# Reading side-chain substitutions in a nanobody designed against XIAP-associated factor 1

Target, XIAP-associated factor 1 from Rhizophora mucronata (possibly a single domain): MAIASEEATTICAHCDRAIPSSNIHLHFVHCSRNLEKCKICGDMIPKRHAEEHFLNAHAPVSCSLCSETMEREILAIHKGENCPQRIVT

Starting nanobody (VHH): QVQLQESGGGLVQAGGSLRLSCAASGSISSDYSDGWYRQAPGKQRELVAAIISDGGTHYANSVKGRFTISRDNAANTVYLQMNSLKPEDTAVYYCNVLDYVGYYDYYSYWGQGTQVTVSS

Numbering runs sequentially along each chain and follows no antibody scheme. The site centers on a helical stretch of the target from Ser22 to Arg33, which the binder meets with its three CDRs and framework residues Tyr37, Leu47 and Trp110. CDR3 also reaches the target's strand residues Arg17, Ile19, Met44 and Pro46.

All structures and binding effects here are computed, so read them as plausible estimates that have not been measured. Each candidate is made from the best design so far, called the reference, and compared with it.

## 1. Ser33Arg

Carrying Ser33Arg, the binder is predicted to bind far worse than the reference, here the starting design. Ser33 in CDR1 lies against the target's Leu26 and His30 and hydrogen-bonds to the histidine. The arginine variant has no reliable placement on the target, probably because a long, charged chain cannot fit so close to the helix.

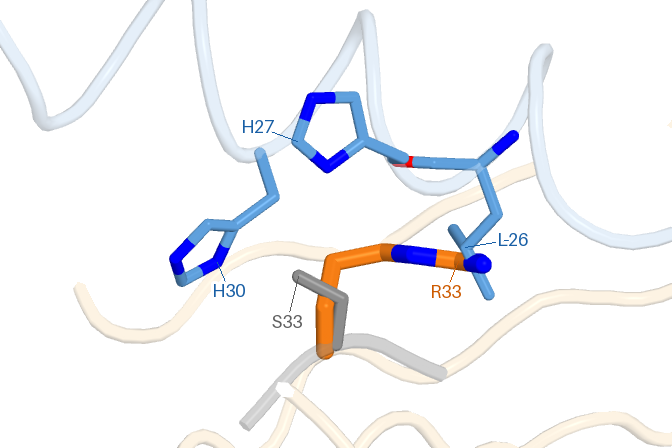
Ser33Arg laid onto the earlier pose near target Leu26, His27 and His30, with the old side chain gray, the new one orange and target residues blue. Each close-up shows one of several predicted models, with close polar atoms joined by dashes; the discussion ignores those that don't recur across predictions.

## 2. Ser108Arg

If you make Ser108Arg, predicted binding goes down. The CDR3 serine hydrogen-bonds to the target's Asn23, and with arginine the binding mode becomes uncertain. Arginine can donate hydrogen bonds too, but its reach may be too long for so near a partner.

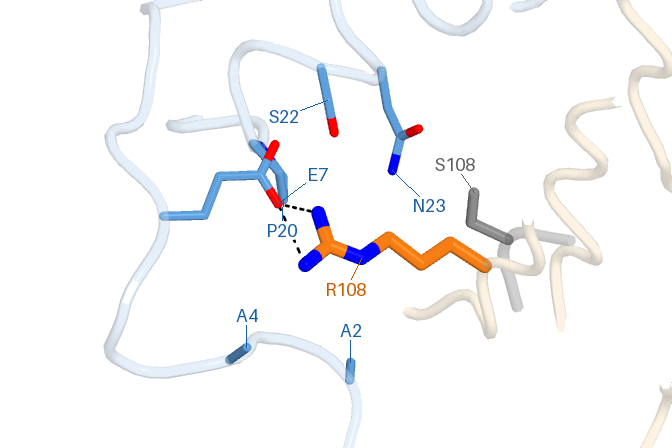
Ser108Arg with target Pro20, Ser22 and Asn23.

## 3. Ser33Trp

Following Ser33Trp, modelled affinity decreases sharply. No dependable complex emerges to replace the serine's contacts with target Leu26 and His30. Since a neutral aromatic fares as badly as arginine, size is the likely common problem.

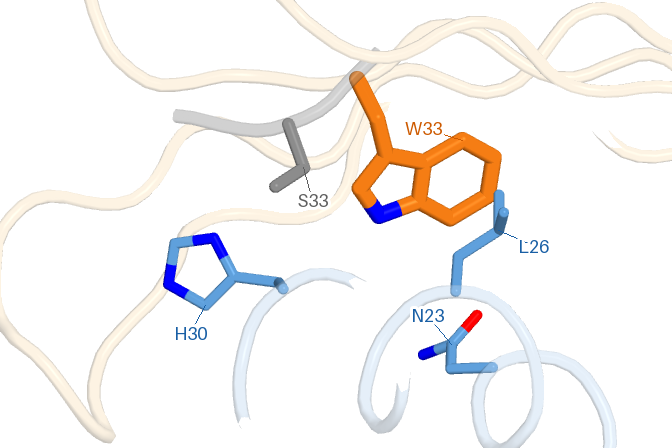
Ser33Trp with target Asn23, Leu26 and His30.

## 4. Tyr32Asn/Gly35Val/Leu98Thr

Tyr32Asn/Gly35Val/Leu98Thr is predicted to reduce affinity greatly. In CDR1, Tyr32 only grazes the target's His30 and Gly35 its Leu26, while Leu98 in CDR3 rests on target Asn23, Leu26 and His27. The variant cannot be placed with confidence. Crowding by valine or lost nonpolar surface at 98 could be responsible, but the three substitutions cannot be separated.

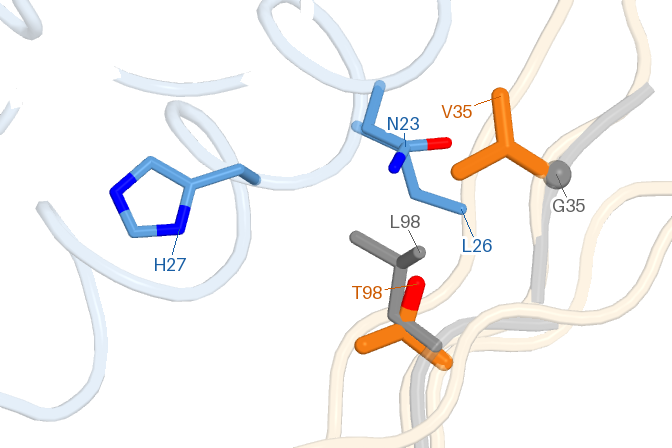
Leu98Thr and Gly35Val laid onto the earlier pose near target Asn23, Leu26 and His27.

## 5. Gly35Tyr

Gly35Tyr comes out strongly unfavorable in the prediction. The glycine's faint contact with target Leu26 might look like a gap to fill, yet tyrosine leaves the complex poorly defined. Having no side chain may be what lets the target's leucine approach.

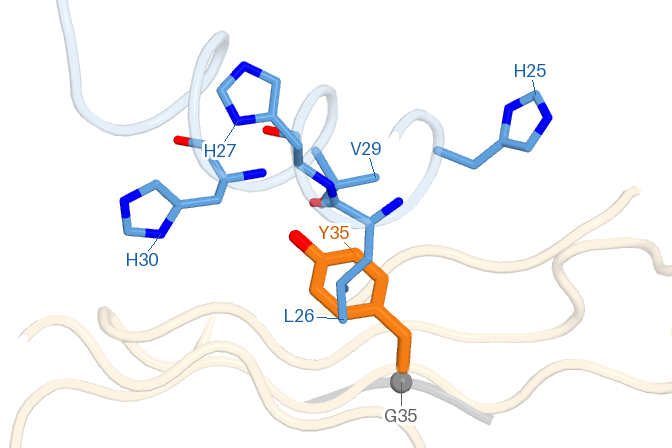
Gly35Tyr laid onto the earlier pose near target His25, Leu26, His27, Val29 and His30.

## 6. Asp31Pro/Tyr32Ala/Tyr103Trp

With Asp31Pro/Tyr32Ala/Tyr103Trp, the binder is expected to bind much like the reference. Asp31's salt bridge to target Arg48 disappears, and neither new CDR1 residue keeps steady contact. Trp103 in CDR3 sits on target Pro46 as tyrosine does, while the binder's Tyr104 loses its hydrogen bond to the target's Met44 backbone. The lost interactions seem dispensable, although opposing effects could cancel.

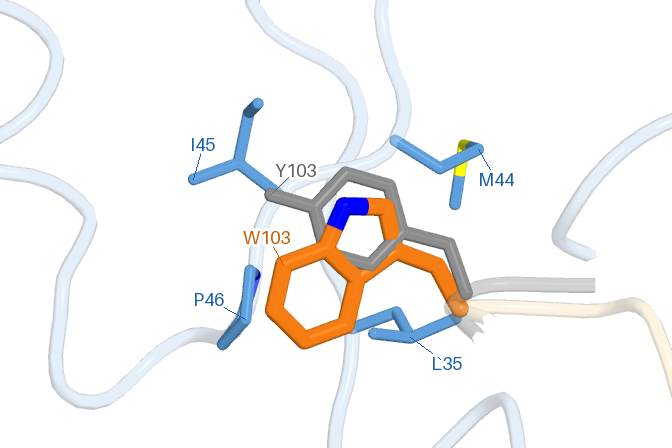
Tyr103Trp with target Leu35, Met44, Ile45 and Pro46.

## 7. Leu98Ala/Tyr103Ile/Ser108Asp

Make Leu98Ala/Tyr103Ile/Ser108Asp and computed binding drops. The original CDR3 residues supply Leu98's contacts with the target helix, Tyr103's with target Pro46 and Ser108's hydrogen bond to target Asn23. The variant's position is too uncertain to show what survives. Alanine removes nonpolar surface and aspartate adds charge, but neither can be singled out.

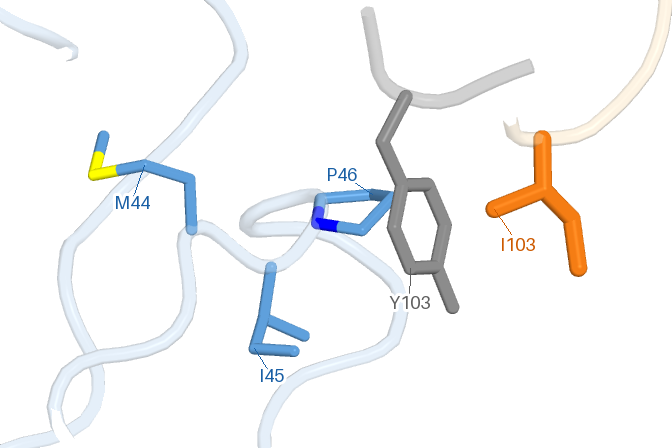
Tyr103Ile laid onto the earlier pose near target Met44, Ile45 and Pro46.

## 8. Asp31Asn

Following Asp31Asn, predicted affinity increases, and this candidate becomes the reference. The neutral amide gives up the salt bridge to target Arg48 and only brushes target His30. Elsewhere, the binder's Ser53 gains a hydrogen bond to target Asn34, and its Tyr103 and Tyr104 both reach target Leu35, while Ser33 leaves target Leu26.

Exposed salt bridges often contribute little, because water already satisfies both charges. Releasing this one may let the loops settle differently, though the contacts do not establish that mechanism.

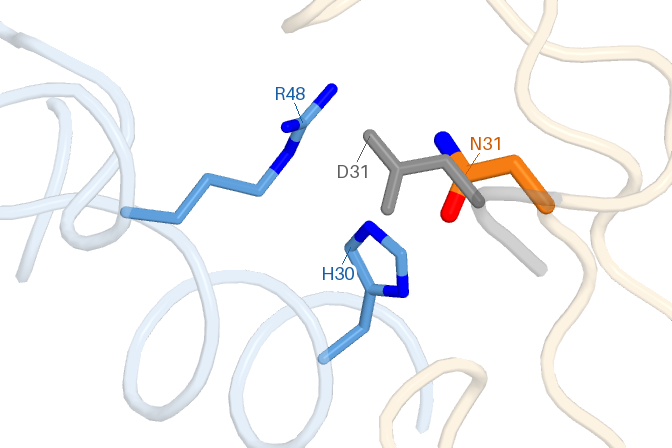
Asp31Asn with target His30 and Arg48.

## 9. Ile52Glu/Asp105Trp/Ser108Gln

In the modelled complex, Ile52Glu/Asp105Trp/Ser108Gln is a strongly affinity-reducing change. Ile52 in CDR2 covers target Val29, His30 and Arg33, Asp105 hydrogen-bonds to the target's Met1 backbone, and Ser108 bonds to its Asn23. The variant finds no convincing placement. Putting a charge into Ile52's nonpolar contact is one plausible cause among the three.

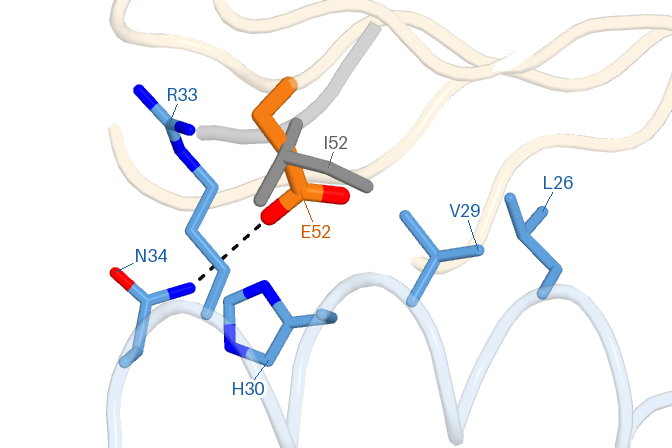
Ile52Glu with target Leu26, Val29, His30, Arg33 and Asn34.

## 10. Asp105Glu

Asp105Glu has essentially no predicted effect. Glutamate keeps the charge at this CDR3 position but loses the hydrogen bond to the target's Met1 backbone and makes no lasting contact instead. Chain ends tend to be mobile, so that bond is probably worth little.

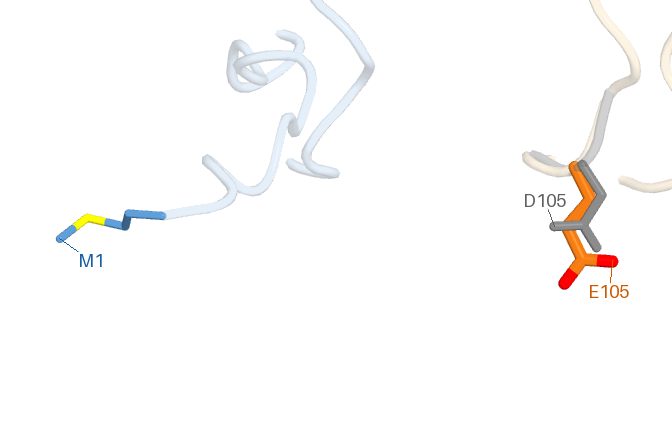
Asp105Glu with target Met1.

## 11. Asp54Tyr/Leu98Gln/Tyr104Trp

Carrying Asp54Tyr/Leu98Gln/Tyr104Trp, the binder is predicted to bind worse than the reference. At 54 in CDR2, tyrosine trades the salt bridge with target Arg33 for contact with target Arg48. Gln98 stays against target Leu26 and hydrogen-bonds to the backbone of Asn23 and His27. Trp104 keeps target Arg17 and Met44 but loses Cys15 and Leu35.

The binder's Gly55 and Thr57 gain backbone hydrogen bonds to target Arg33, and its Ser33 regains target Leu26. However, the Ile52 contact with target Arg33 goes, as do the hydrogen bonds from Ser53 to target Asn34 and Tyr100 to target His27. The gains apparently do not cover the losses, and no single substitution can be blamed.

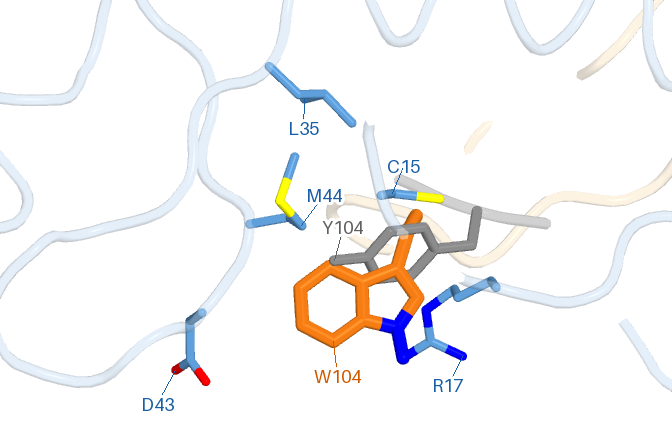
Tyr104Trp with target Cys15, Arg17, Leu35, Asp43 and Met44.

## 12. Ser53Thr

If you make Ser53Thr, expected binding falls. This CDR2 residue keeps its hydrogen bond to target Asn34 and adds contact with His30, so the local picture does not explain the decline. Farther away, the binder's Tyr104 gains a hydrogen bond to target Arg17 but leaves Cys15 and Leu35. The extra methyl may shift the binder enough to loosen that nonpolar contact.

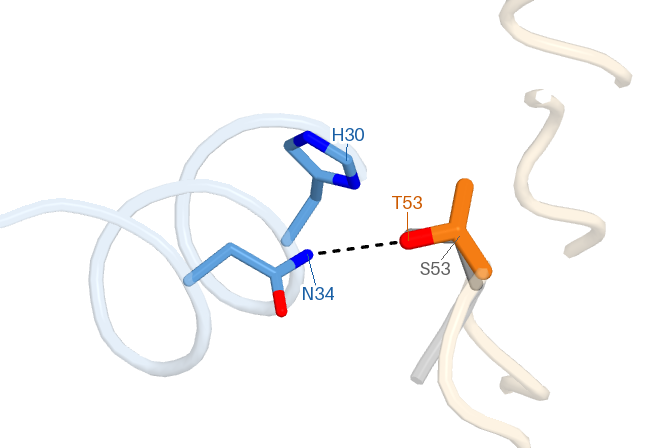
Ser53Thr with target His30 and Asn34.

## 13. Asn96Gly

With Asn96Gly, computed affinity decreases. Asn96, at the base of CDR3, lies against target Leu26, which glycine hardly reaches. Hydrogen bonds also vanish from the binder's Tyr37 to the target's Leu26 backbone, Ser53 to target Asn34 and Tyr106 to target Asn23. Such scattered losses suggest that the asparagine helps seat the whole binder.

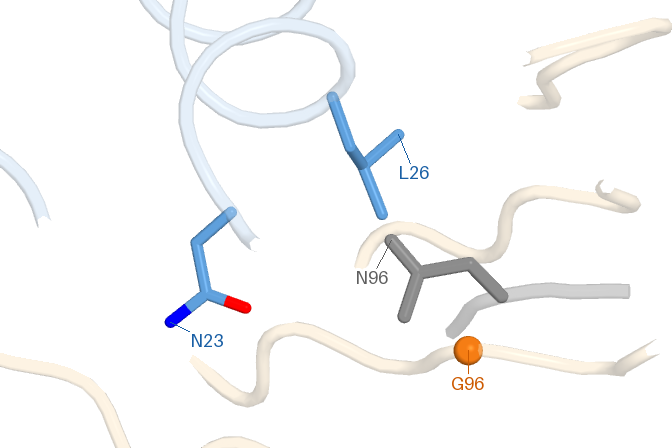
Asn96Gly with target Asn23 and Leu26.

## 14. Gly35Arg

Gly35Arg is predicted to cause a large loss of affinity. The light contact with target Leu26 gives way to an unresolved binding mode. Tyrosine, arginine and the combination containing valine all fare badly, which suggests there is little room here.

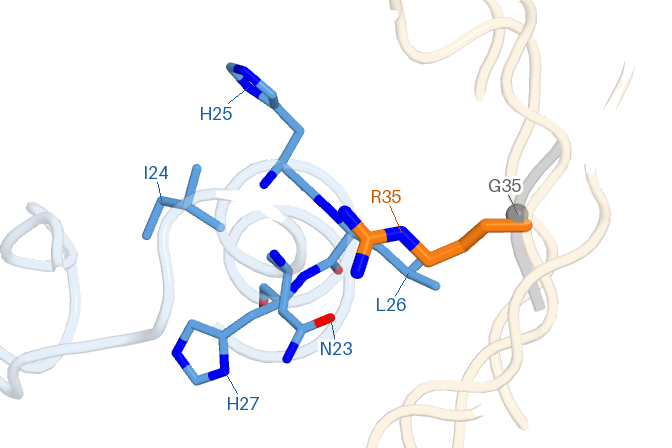
Gly35Arg laid onto the earlier pose near target Asn23, Ile24, His25, Leu26 and His27.

## 15. Tyr106Phe

Tyr106Phe is favorable in the prediction and becomes the new reference. Without its hydroxyl, this CDR3 ring loses the hydrogen bond to target Asn23, and it also leaves Ala2. It stays against target Ile19 and Asn23 and now reaches His27. A partly buried hydroxyl has to shed water, so the plain ring may simply fit at lower cost.

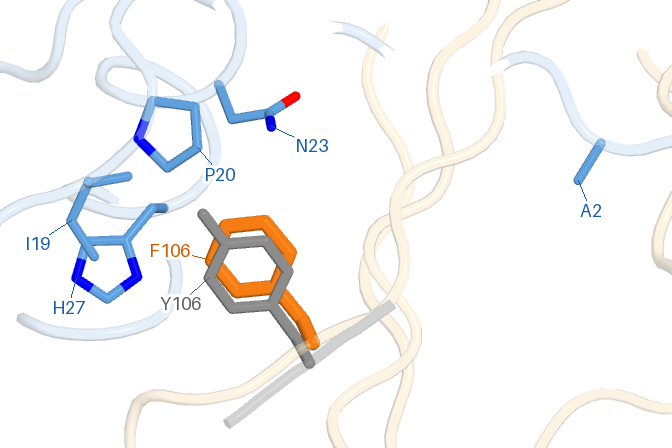
Tyr106Phe with target Ala2, Ile19, Pro20, Asn23 and His27.

## 16. Ile52Lys

Carrying Ile52Lys, the binder is expected to bind far worse than the reference. Isoleucine rests on target Val29, His30 and Arg33, whereas the lysine variant has no trustworthy orientation. Repulsion from Arg33 may contribute. The combination containing glutamate also does badly, however, so a need for nonpolar packing fits both results better.

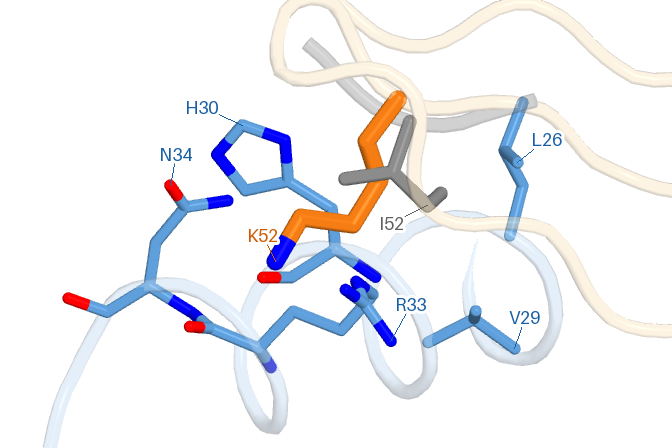
Ile52Lys laid onto the earlier pose near target Leu26, Val29, His30, Arg33 and Asn34.

## 17. Asp34Asn/Tyr103Val/Tyr104Phe

If you make Asp34Asn/Tyr103Val/Tyr104Phe, predicted binding stays about level. Residue 34 in CDR1 only skims target Leu26 in either form. Val103 keeps target Leu35 and Pro46, and Phe104 adds Met44 to the tyrosine's contacts with target Cys15, Arg17 and Leu35. The binder's Phe106 loses target His27, which may offset any gain.

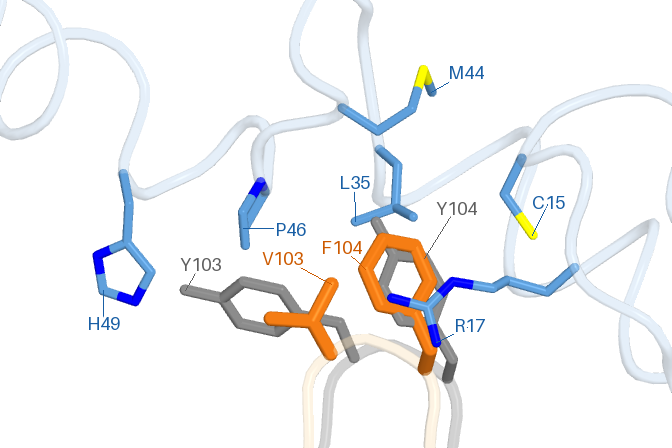
Tyr104Phe and Tyr103Val with target Cys15, Arg17, Leu35, Met44, Pro46 and His49.

## 18. Tyr104Phe

With Tyr104Phe alone, modelled affinity is maintained. The ring keeps target Cys15, Arg17 and Leu35 and again picks up Met44. The hydroxyl seems unnecessary, and the added contact brings no clear benefit by itself.

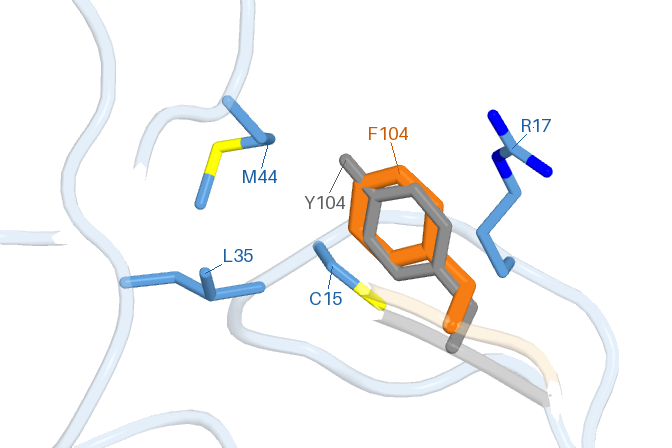
Tyr104Phe with target Cys15, Arg17, Leu35 and Met44.

## 19. Asp34Asn/Tyr103Leu/Tyr104Phe

Asp34Asn/Tyr103Leu/Tyr104Phe is predicted to enhance affinity, and all three substitutions are kept. Asn34 still skims target Leu26, Leu103 lies on target Leu35 and Pro46, and Phe104 meets target Cys15, Arg17, Leu35 and Met44.

The only difference from candidate 17 is leucine in place of valine, so leucine is preferred in this background. Its longer reach may fit the patch better, and this time the binder's Phe106 keeps target His27. Whether leucine would help without the other two substitutions is untested.

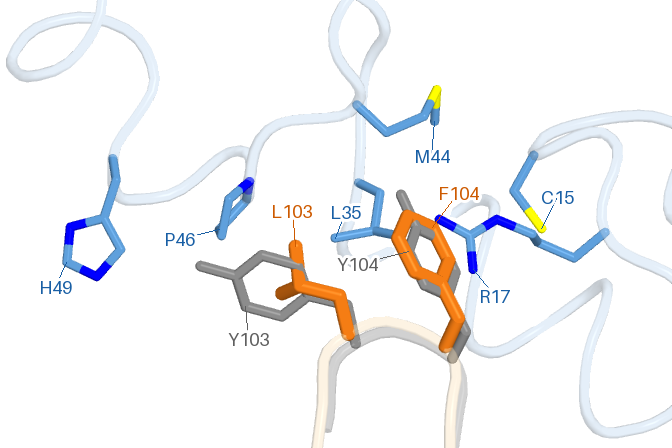
Tyr104Phe and Tyr103Leu with target Cys15, Arg17, Leu35, Met44, Pro46 and His49.

## What the predictions favor for this target

The best design is candidate 19, which carries Asp31Asn/Asp34Asn/Tyr103Leu/Tyr104Phe/Tyr106Phe. It is predicted to bind far better than the start, although its modelled interface is only moderately confident.

Final sequence: QVQLQESGGGLVQAGGSLRLSCAASGSISSNYSNGWYRQAPGKQRELVAAIISDGGTHYANSVKGRFTISRDNAANTVYLQMNSLKPEDTAVYYCNVLDYVGLFDFYSYWGQGTQVTVSS

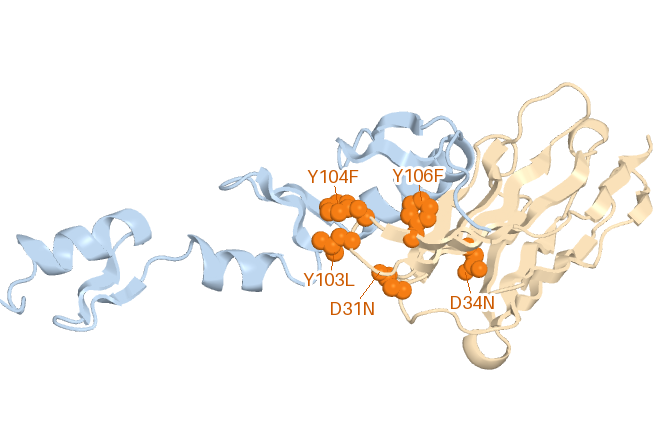
The final complex, with the target pale blue, the binder pale orange and side chains that differ from the start as orange spheres.

Against the target helix, the predictions favor a close fit: small Ser33 at target His30, Gly35 and Asn96 beside target Leu26, and nonpolar Ile52 over target Val29, His30 and Arg33. The binder's Leu98 also looks worth keeping, though it is only ever changed in combinations.

Polar support comes from the binder's Ser53 to target Asn34, Ser108 to target Asn23, Tyr100 to target His27, Tyr37 to the target's Leu26 backbone and Asp54 to target Arg33. At binder position 31, neutral asparagine is preferred to the salt-bridging aspartate.

Toward the target's strands, the predictions favor nonpolar CDR3 side chains: Leu103 on target Leu35 and Pro46, a phenylalanine or tyrosine ring at 104, and Phe106 between target Ile19 and His27. In the binder, they argue against bulk at 33 or 35, charge at 52, threonine at 53, glycine at 96 and arginine at 108.